# Reshaping a nanobody against dihydrofolate reductase

A phenylalanine on a strand, neighboured by a leucine on a helix and several acidic side chains, marks this site on dihydrofolate reductase from Enterobacterales. All structures and binding changes here are computed predictions, not measurements.

Target sequence: MIISLIAALTTNHIIGKKNVIPWYLPIDIKWFKYHTLYKPIIMGRKTFESIGKKPLLNRLNIVLSRNLLNNYNGVFIAENIDEALSLIQDAYEVMVIGGSEIYNVFLPRAQRLYLTYIHNMVEIDGDILFPDYDIREWKSIFNSFYKVREDCFCYLHFSILERY

Starting nanobody: EVQVVESGGGLVQPGGSLRLSCAASGFSLSTGRAIIGWYRQAPGNQHERVAIISSGGTAFYPDSVKGRFTISRDNAKNTGYLQMNSLKSEDTAVYYCATFPRRYTGGKLNYWGQGTQVTVSS

Co-folded model of the target and the binder:
């Protein structure tokens, strides 16, 4: 089973501020859907809350929480990482969708990164970071660039990295 | 179209046993690679998970029931089971089966039954 991380981040590796995703990028939403659809997804409780407490359709939603409260409709709550992975061992690929703590735990096990780099988004000031990774350990297998608007310098770099 | 129906609840004395069944219809537990879970709720309490089983047969239990409860599945019958042994009064609850398919094209991500009452009383 391939363990993959998927994230949108600034060039300074910012993924959020106070557990809020501070940007709205429709093309990145399409990229995210395309690469997560029909795969199991793993997220932390705060990430589930940030997507509106509504499960993402056509994907097994796994929320990691030690608190097994039944206030999360349409998701599977796993107590720990080993439980989550054991329940989906027969999947080809699992997509880790955040947040920062979850990325940190899964990065050492990951074989693939799906990264959207957000360039020239001037107003993003955040304290939630994507974990550092050594680019020398990762091979780029896909790169695509998208200009966000005709009248701004903001653009997205979609990248897929595989671990050597 | 997908339904999950529990059966096998009832009244039993402390130390007794019951076997609950979870029959799925409108969806294949095997082809959909579904996780099956058993949950219980006593009045005034939140749902407690008492067993889960993967599509491959790996099972997990909380300490409160470990060694007493056994979850299983029969893919040919499209049915999950919960064998409950050495029952205690604190096991009295409504028991719910839930299924979590990995892929389903219909908008729903899980299916819950209506529940079956288990009462452990002398």
């Amino acid at each position: 089973m391939i363990i993959s991380l998927i994230a949108a981040l600034t060039t300074n590796h910012i993924i959020g501020k106070k557990n809020v995703i501070p940007w709205y990028l429709p093309i990145d939403i399409k990229w995210f859907k395309y690469h997560t659809l029909y795969k199991p997804i793993i997220m932390g409780r705060k990430t589930f809350e940030s997507i509106g407490k509504k499960p993402l359709l056509n994907r097994l939603n796994i929320v990691l929480s030690r608190n097994l409260l039944n206030n999360y409709n349409g998701v599977f709550i796993a107590e720990n990482i080993d439980e989550a992975l054991s329940l989906i061992q027969d999947a080809y690929e699992v997509m880790v969708i955040g947040g920062s703590e979850i990325y940190n735990v899964f990065l050492p096990r990951a074989q693939r990164l799906y990264l959207t780099y957000i360039h020239n988004m001037v107003e993003i000031d955040g304290d939630i970071l994507f974990p550092d990774y050594d680019i020398r350990e990762w091979k780029s297998i896909f790169n695509s660039f998208y200009k966000v608007r005709e009248d701004c310098f903001c653009y997205l770099h979609f990248s897929i990295l595989e671990r050597y | 179209e997908v339904q999950v129906v529990e059966s096998g609840g009832g009244l039993v004395q402390p130390g007794g046993s019951l076997r609950l069944s979870c029959a799925a219809s409108g969806f294949s537990l095997s082809t959909g690679r579904a996780i099956i879970g058993w949950y219980r709720q006593a009045p005034g309490n939140q749902h407690e998970r008492v067993a889960i089983i993967s599509s491959g047969g790996t099972a997990f239990y909380p300490d409160s029931v470990k060694g007493r409860f056994t979850i299983s599945r029969d893919n040919a019958k499209n049915t999950g089971y919960l064998q409950m042994n050495s029952l205690k009064s604190e096991d009295t609850a409504v028991y719910y089966c839930a299924t979590f398919p990995r892929r389903y094209t219909g908008g729903k991500l899980n299916y819950w039954g209506q529940g079956t009452q288990v009462t452990v009383s002398s």

Numbering runs sequentially along each chain. At the start, binder I35, I52, S54 and F60 gather around target L87, while binder I52 and F100 meet target F76. Each variant is built on, and compared with, the best design so far, called the template.

## 1. Y104H+N110Q

Q: Is Y104H+N110Q a good or bad idea for binding?

A: A good idea: predicted affinity rises. In CDR3, Y104 only grazes target N58, whereas histidine rests against target L57 and N58 and hydrogen-bonds to the latter's backbone. The longer amide of Q110 keeps touching target G74 and adds a hydrogen bond to the backbone of target Y72. Binder R33 also gains a salt bridge with target D90. Either substitution could be responsible, and both enter the template.

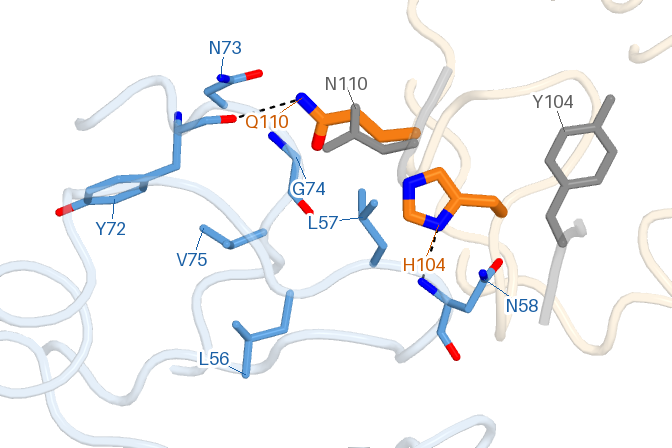
Y104H and N110Q near target L57, N58, Y72 and G74, with old side chains gray, new ones orange and target residues blue. The close-ups each come from a single predicted structure, whose polar contacts are dashed; only those that persist from model to model count as bonds in the text.

## 2. R102I

Q: What is the predicted effect of R102I on binding?

A: Improvement. This CDR3 arginine has a salt bridge with target D90 and hydrogen bonds to the target backbone. Isoleucine gives these up, stays against target L60 and I88, and extends its packing to target D90 and A91. Binder R103 gains a hydrogen bond to the backbone of target D90. The spot seems to favor nonpolar packing over charge pairing, and I102 is carried forward.

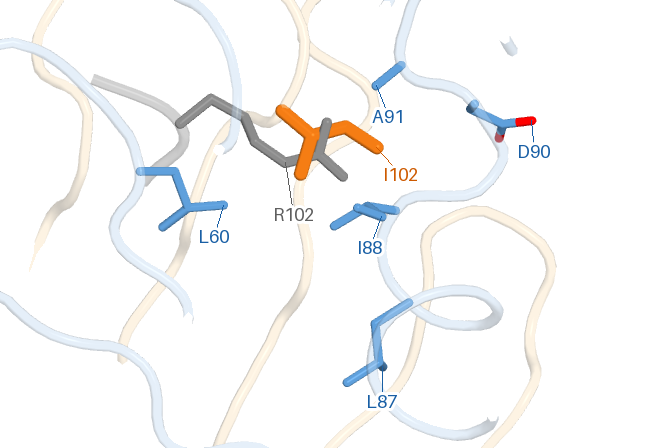
R102I among target L60, I88, D90 and A91.

## 3. I102R+L109Y

Q: How does I102R+L109Y change affinity?

A: It probably lowers it. Arginine recovers its salt bridge with target D90 but loses isoleucine's contact with target I88 and A91. Also in CDR3, Y109 keeps leucine's partners, target N58 and R59, and adds target L57 and L60. Given variant 2, the returning arginine is the likelier liability. The template stands.

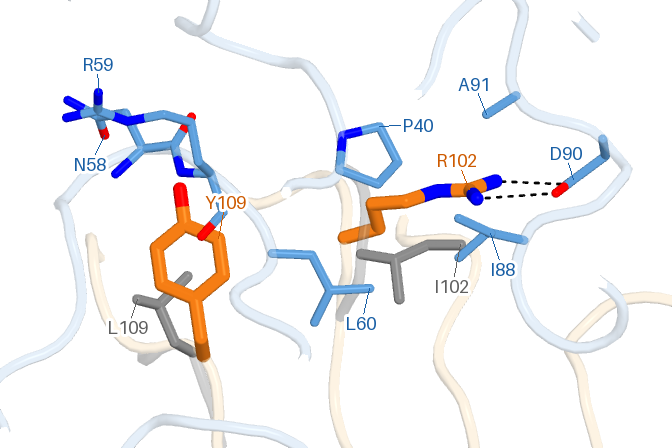
I102R and L109Y near target N58, L60 and D90, with the old binder laid onto the new pose.

## 4. I102W+H104V

Q: What about I102W+H104V: good idea or bad?

A: Bad; modelled binding drops, and neither is kept. The bulky tryptophan reaches target K39 and P40 but leaves target I88 and D90. Valine has no stable contact, whereas the template's H104 now leans on target Y38. Binder R103 also loses its bond to the backbone of target D90. Either substitution may contribute.

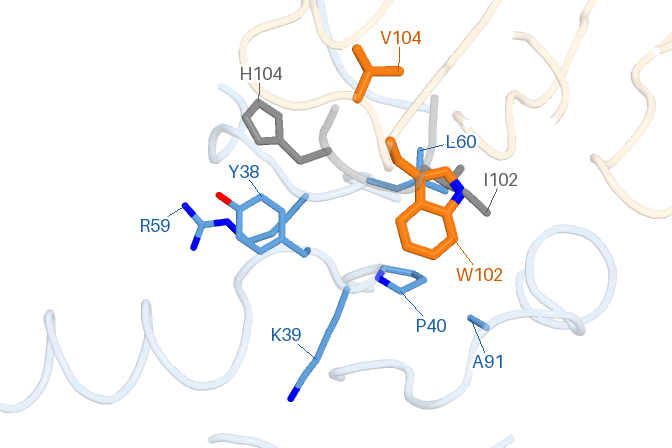
I102W and H104V near target Y38, K39, P40 and L60, with the old binder superimposed on the new pose.

## 5. S54E+F100V

Q: Which word sums up the predicted consequence of S54E+F100V?

A: Decline, and a large one. In the template, S54 in CDR2 touches target L87, and F100 in CDR3 covers target L60 and F76. The variant cannot be placed reliably, so its contacts are unknown. A charge beside leucine or the loss of an aromatic ring could each be costly. Both substitutions are dropped.

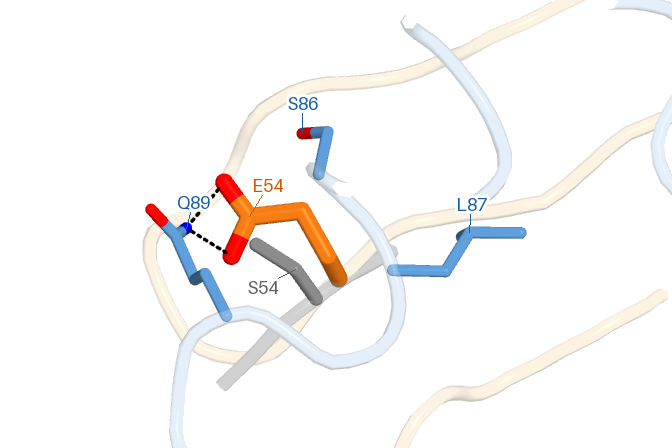
S54E beside target S86, L87 and Q89.

## 6. S55D+R103S

Q: What does S55D+R103S do to affinity?

A: It probably lowers it sharply. S55 in CDR2 hydrogen-bonds to target D90, and aspartate instead brings a like charge close. In CDR3, R103 bonds to target Y92 and the backbone of target D90, while the short serine finds no lasting partner. Repulsion and lost hydrogen bonds plausibly add up. The template is unchanged.

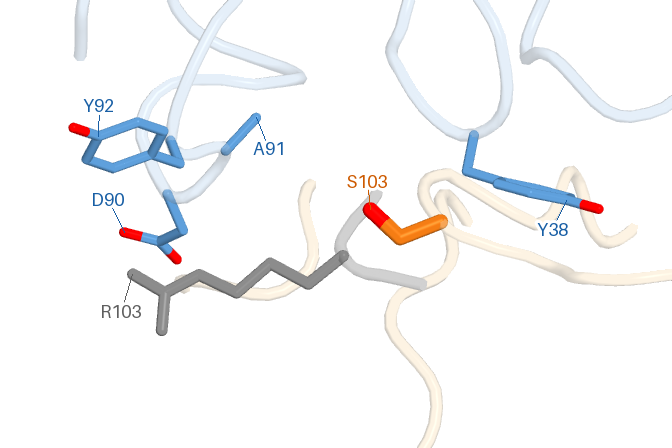
R103S near target Y38, D90 and Y92.

## 7. S55A+I102T

Q: Is S55A+I102T a good or bad move for binding?

A: A bad move; predicted binding weakens. Alanine lacks the hydroxyl that bonds to target D90 and merely brushes it. The smaller, more polar threonine holds target I88 but lets go of target L60, D90 and A91. Both losses may matter, and neither substitution is retained.

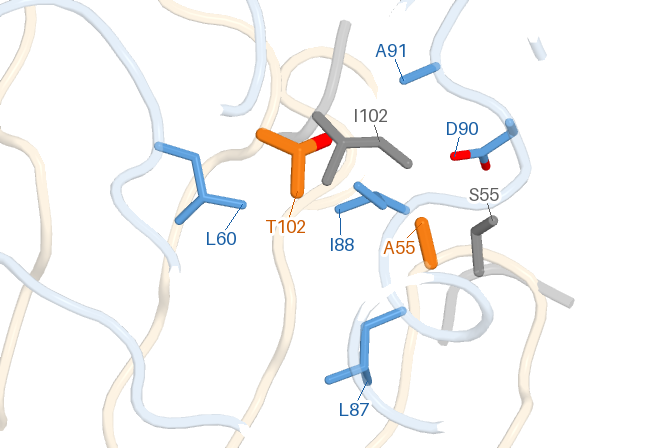
S55A and I102T near target L60, I88, D90 and A91.

## 8. I52Y+L109E

Q: What is expected for binding with I52Y+L109E?

A: Decline. Tyrosine in CDR2 meets target F76 and L87 just as isoleucine does, so its bulk brings no new partner. Glutamate stays against target R59 without forming a salt bridge, and loses target N58. Thinner packing there may contribute, though the substitutions are not tested separately. The template stays.

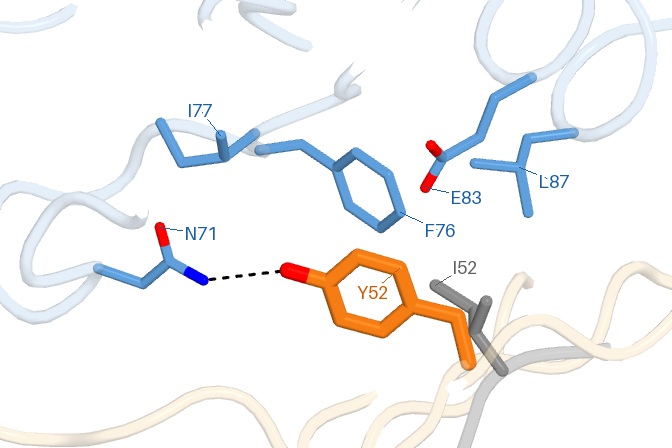
I52Y near target F76, E83 and L87.

## 9. I35L+I52L

Q: How does I35L+I52L affect affinity?

A: It probably lowers it greatly, and the pair is discarded. I35 in CDR1 and I52 in CDR2 both press against target F76 and L87, and the variant has no dependable modelled arrangement. Leucine matches isoleucine in size but branches farther from the backbone, suggesting that shape matters at one position or both.

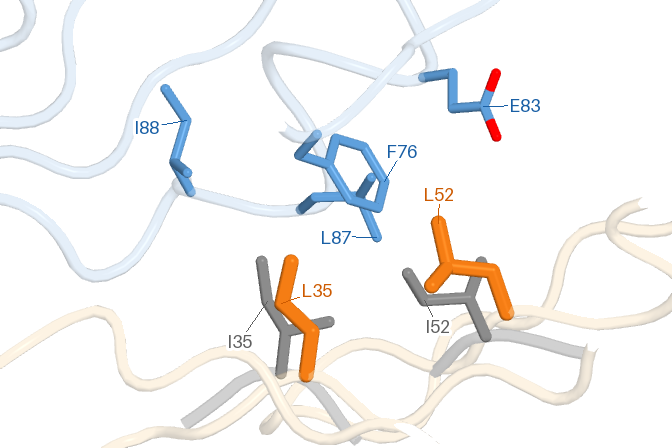
I35L and I52L beside target F76 and L87.

## 10. S54Y+F100I

Q: S54Y+F100I: good idea or bad for binding?

A: Bad; computed binding falls steeply. The binder's placement becomes uncertain, so new contacts cannot explain the result. Tyrosine may crowd target L87 where serine fits, and isoleucine may not replace the ring lying against target L60 and F76. As in variant 5, the two effects cannot be separated, and the template remains.

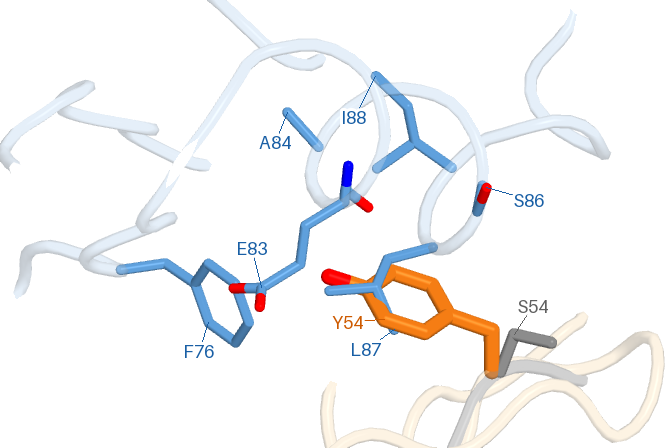
S54Y near target F76, S86 and L87, with the variant laid onto the earlier design's pose.

## 11. I52L+L109Y

Q: Which word describes the modelled effect of I52L+L109Y on binding?

A: Improvement, by a wide margin. L52 preserves contact with target F76 and L87. Y109 keeps target N58 and R59 and spreads onto target Y38 and L60. Elsewhere, binder R49 reaches target L68, and binder Q110 bonds to the backbone of target G74. The broad ring is a plausible contributor, perhaps masked by R102 in variant 3, but neither substitution is tested alone. Both join the template.

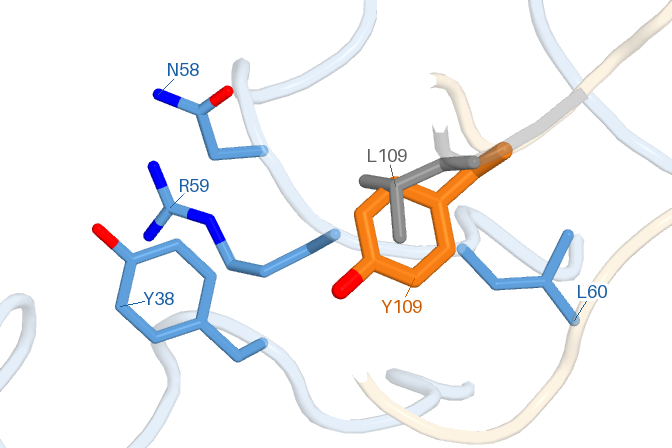
L109Y among target Y38, N58, R59 and L60.

## 12. I35L

Q: How does I35L alone change affinity?

A: It probably lowers it severely. Isoleucine sits against target F76 and L87, while leucine yields no trustworthy complex. Branching close to the backbone appears important for this fit, which could also account for variant 9. The template keeps I35.

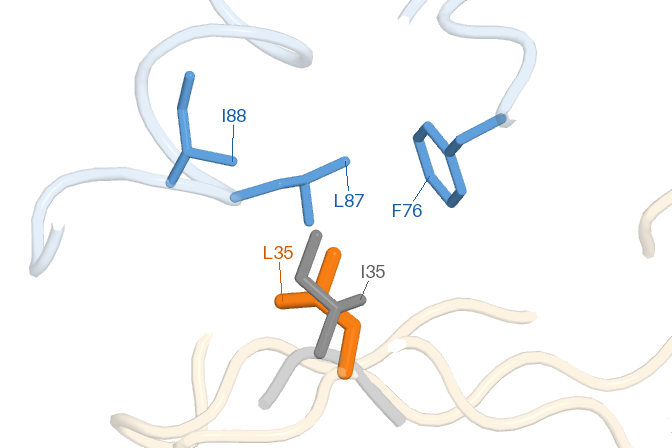
I35L beside target F76, L87 and I88.

## 13. I35M+H104V

Q: Is I35M+H104V a good or bad idea?

A: A bad one; expected binding drops a long way. The substitutions replace side chains that touch target F76, L87 and Y38, and the resulting structure is too uncertain to interpret. Flexible methionine may fail to reproduce isoleucine's shape, although H104V could share the blame. Neither goes forward.

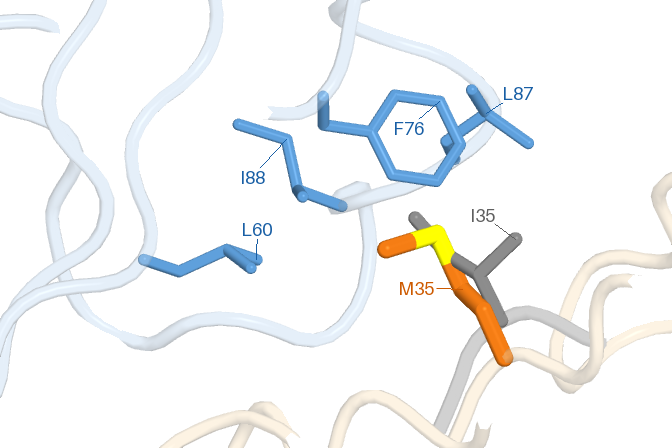
I35M near target L60, F76, L87 and I88.

## 14. R33S+F60G

Q: What is predicted for binding with R33S+F60G?

A: Decline, and a steep one. Serine in CDR1 still touches target D90, as arginine does. Glycine in CDR2 removes the ring covering E83, S86 and L87 on the target helix, and binder I35 slips off target F76. Uncovering the helix seems the likelier cause, though it is not isolated. The template holds.

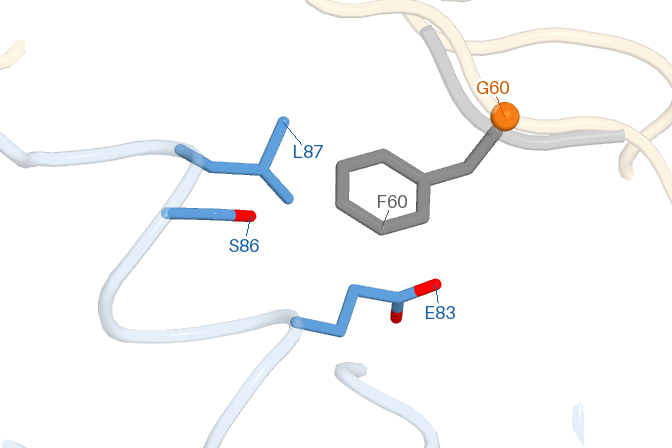
F60G beside target E83, S86 and L87.

## 15. I102T+Q110N

Q: What does I102T+Q110N do to affinity?

A: It probably lowers it a great deal. Threonine retains target L60 and I88 but loses target D90 and A91. Asparagine, shorter than glutamine, scarcely reaches target G74 and loses the hydrogen bond to its backbone. Binder L52 also parts from target L87. Reduced reach at both positions may explain the drop, and neither substitution is adopted.

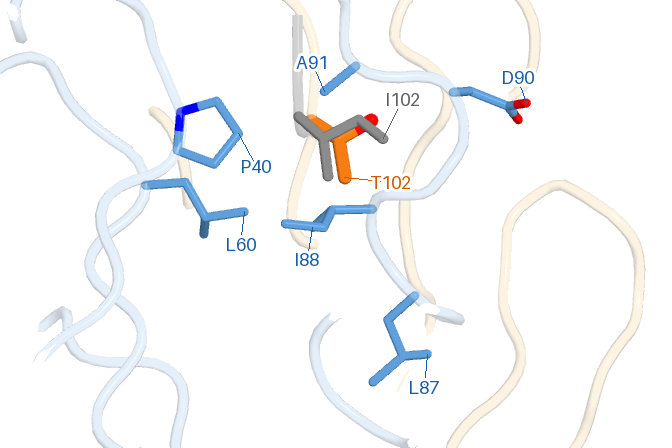
I102T among target L60, I88, D90 and A91.

## What this target wants

The best design overall is variant 11, which carries I52L+R102I+Y104H+L109Y+N110Q and is predicted to bind far better than the starting nanobody.

Final sequence: EVQVVESGGGLVQPGGSLRLSCAASGFSLSTGRAIIGWYRQAPGNQHERVALISSGGTAFYPDSVKGRFTISRDNAKNTGYLQMNSLKSEDTAVYYCATFPIRHTGGKYQYWGQGTQVTVSS

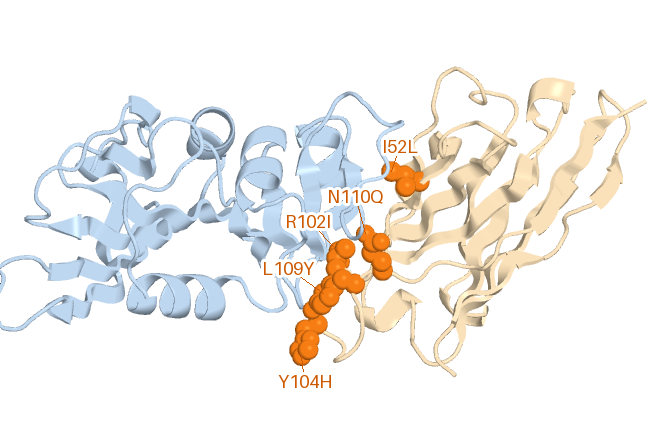
The whole final complex, with the target pale blue, the binder pale orange and side chains that differ from the start as orange spheres.

The predictions favor a closely fitted hydrophobic core around target F76 and L87: isoleucine at binder position 35, an aliphatic residue at 52, small serine at 54, and phenylalanines at 60 and 100. Near target L60, they favor medium-sized, nonpolar I102 in the binder, together with the broad ring of Y109.

Around that core, the preferred design supplies polar partners. Binder S55 and R103 hydrogen-bond to target D90, binder Q110 reaches the backbone of target G74, and framework R49 forms salt bridges with target E79 and E83. Binder H104 rests on target Y38.

The clearest predicted warning is against leucine at binder position 35, despite its likeness to isoleucine. Paired substitutions also argue against removing the core's aromatic rings, placing an acid beside target D90, making binder position 102 polar or very bulky, and shortening the side chains that reach the target's backbone.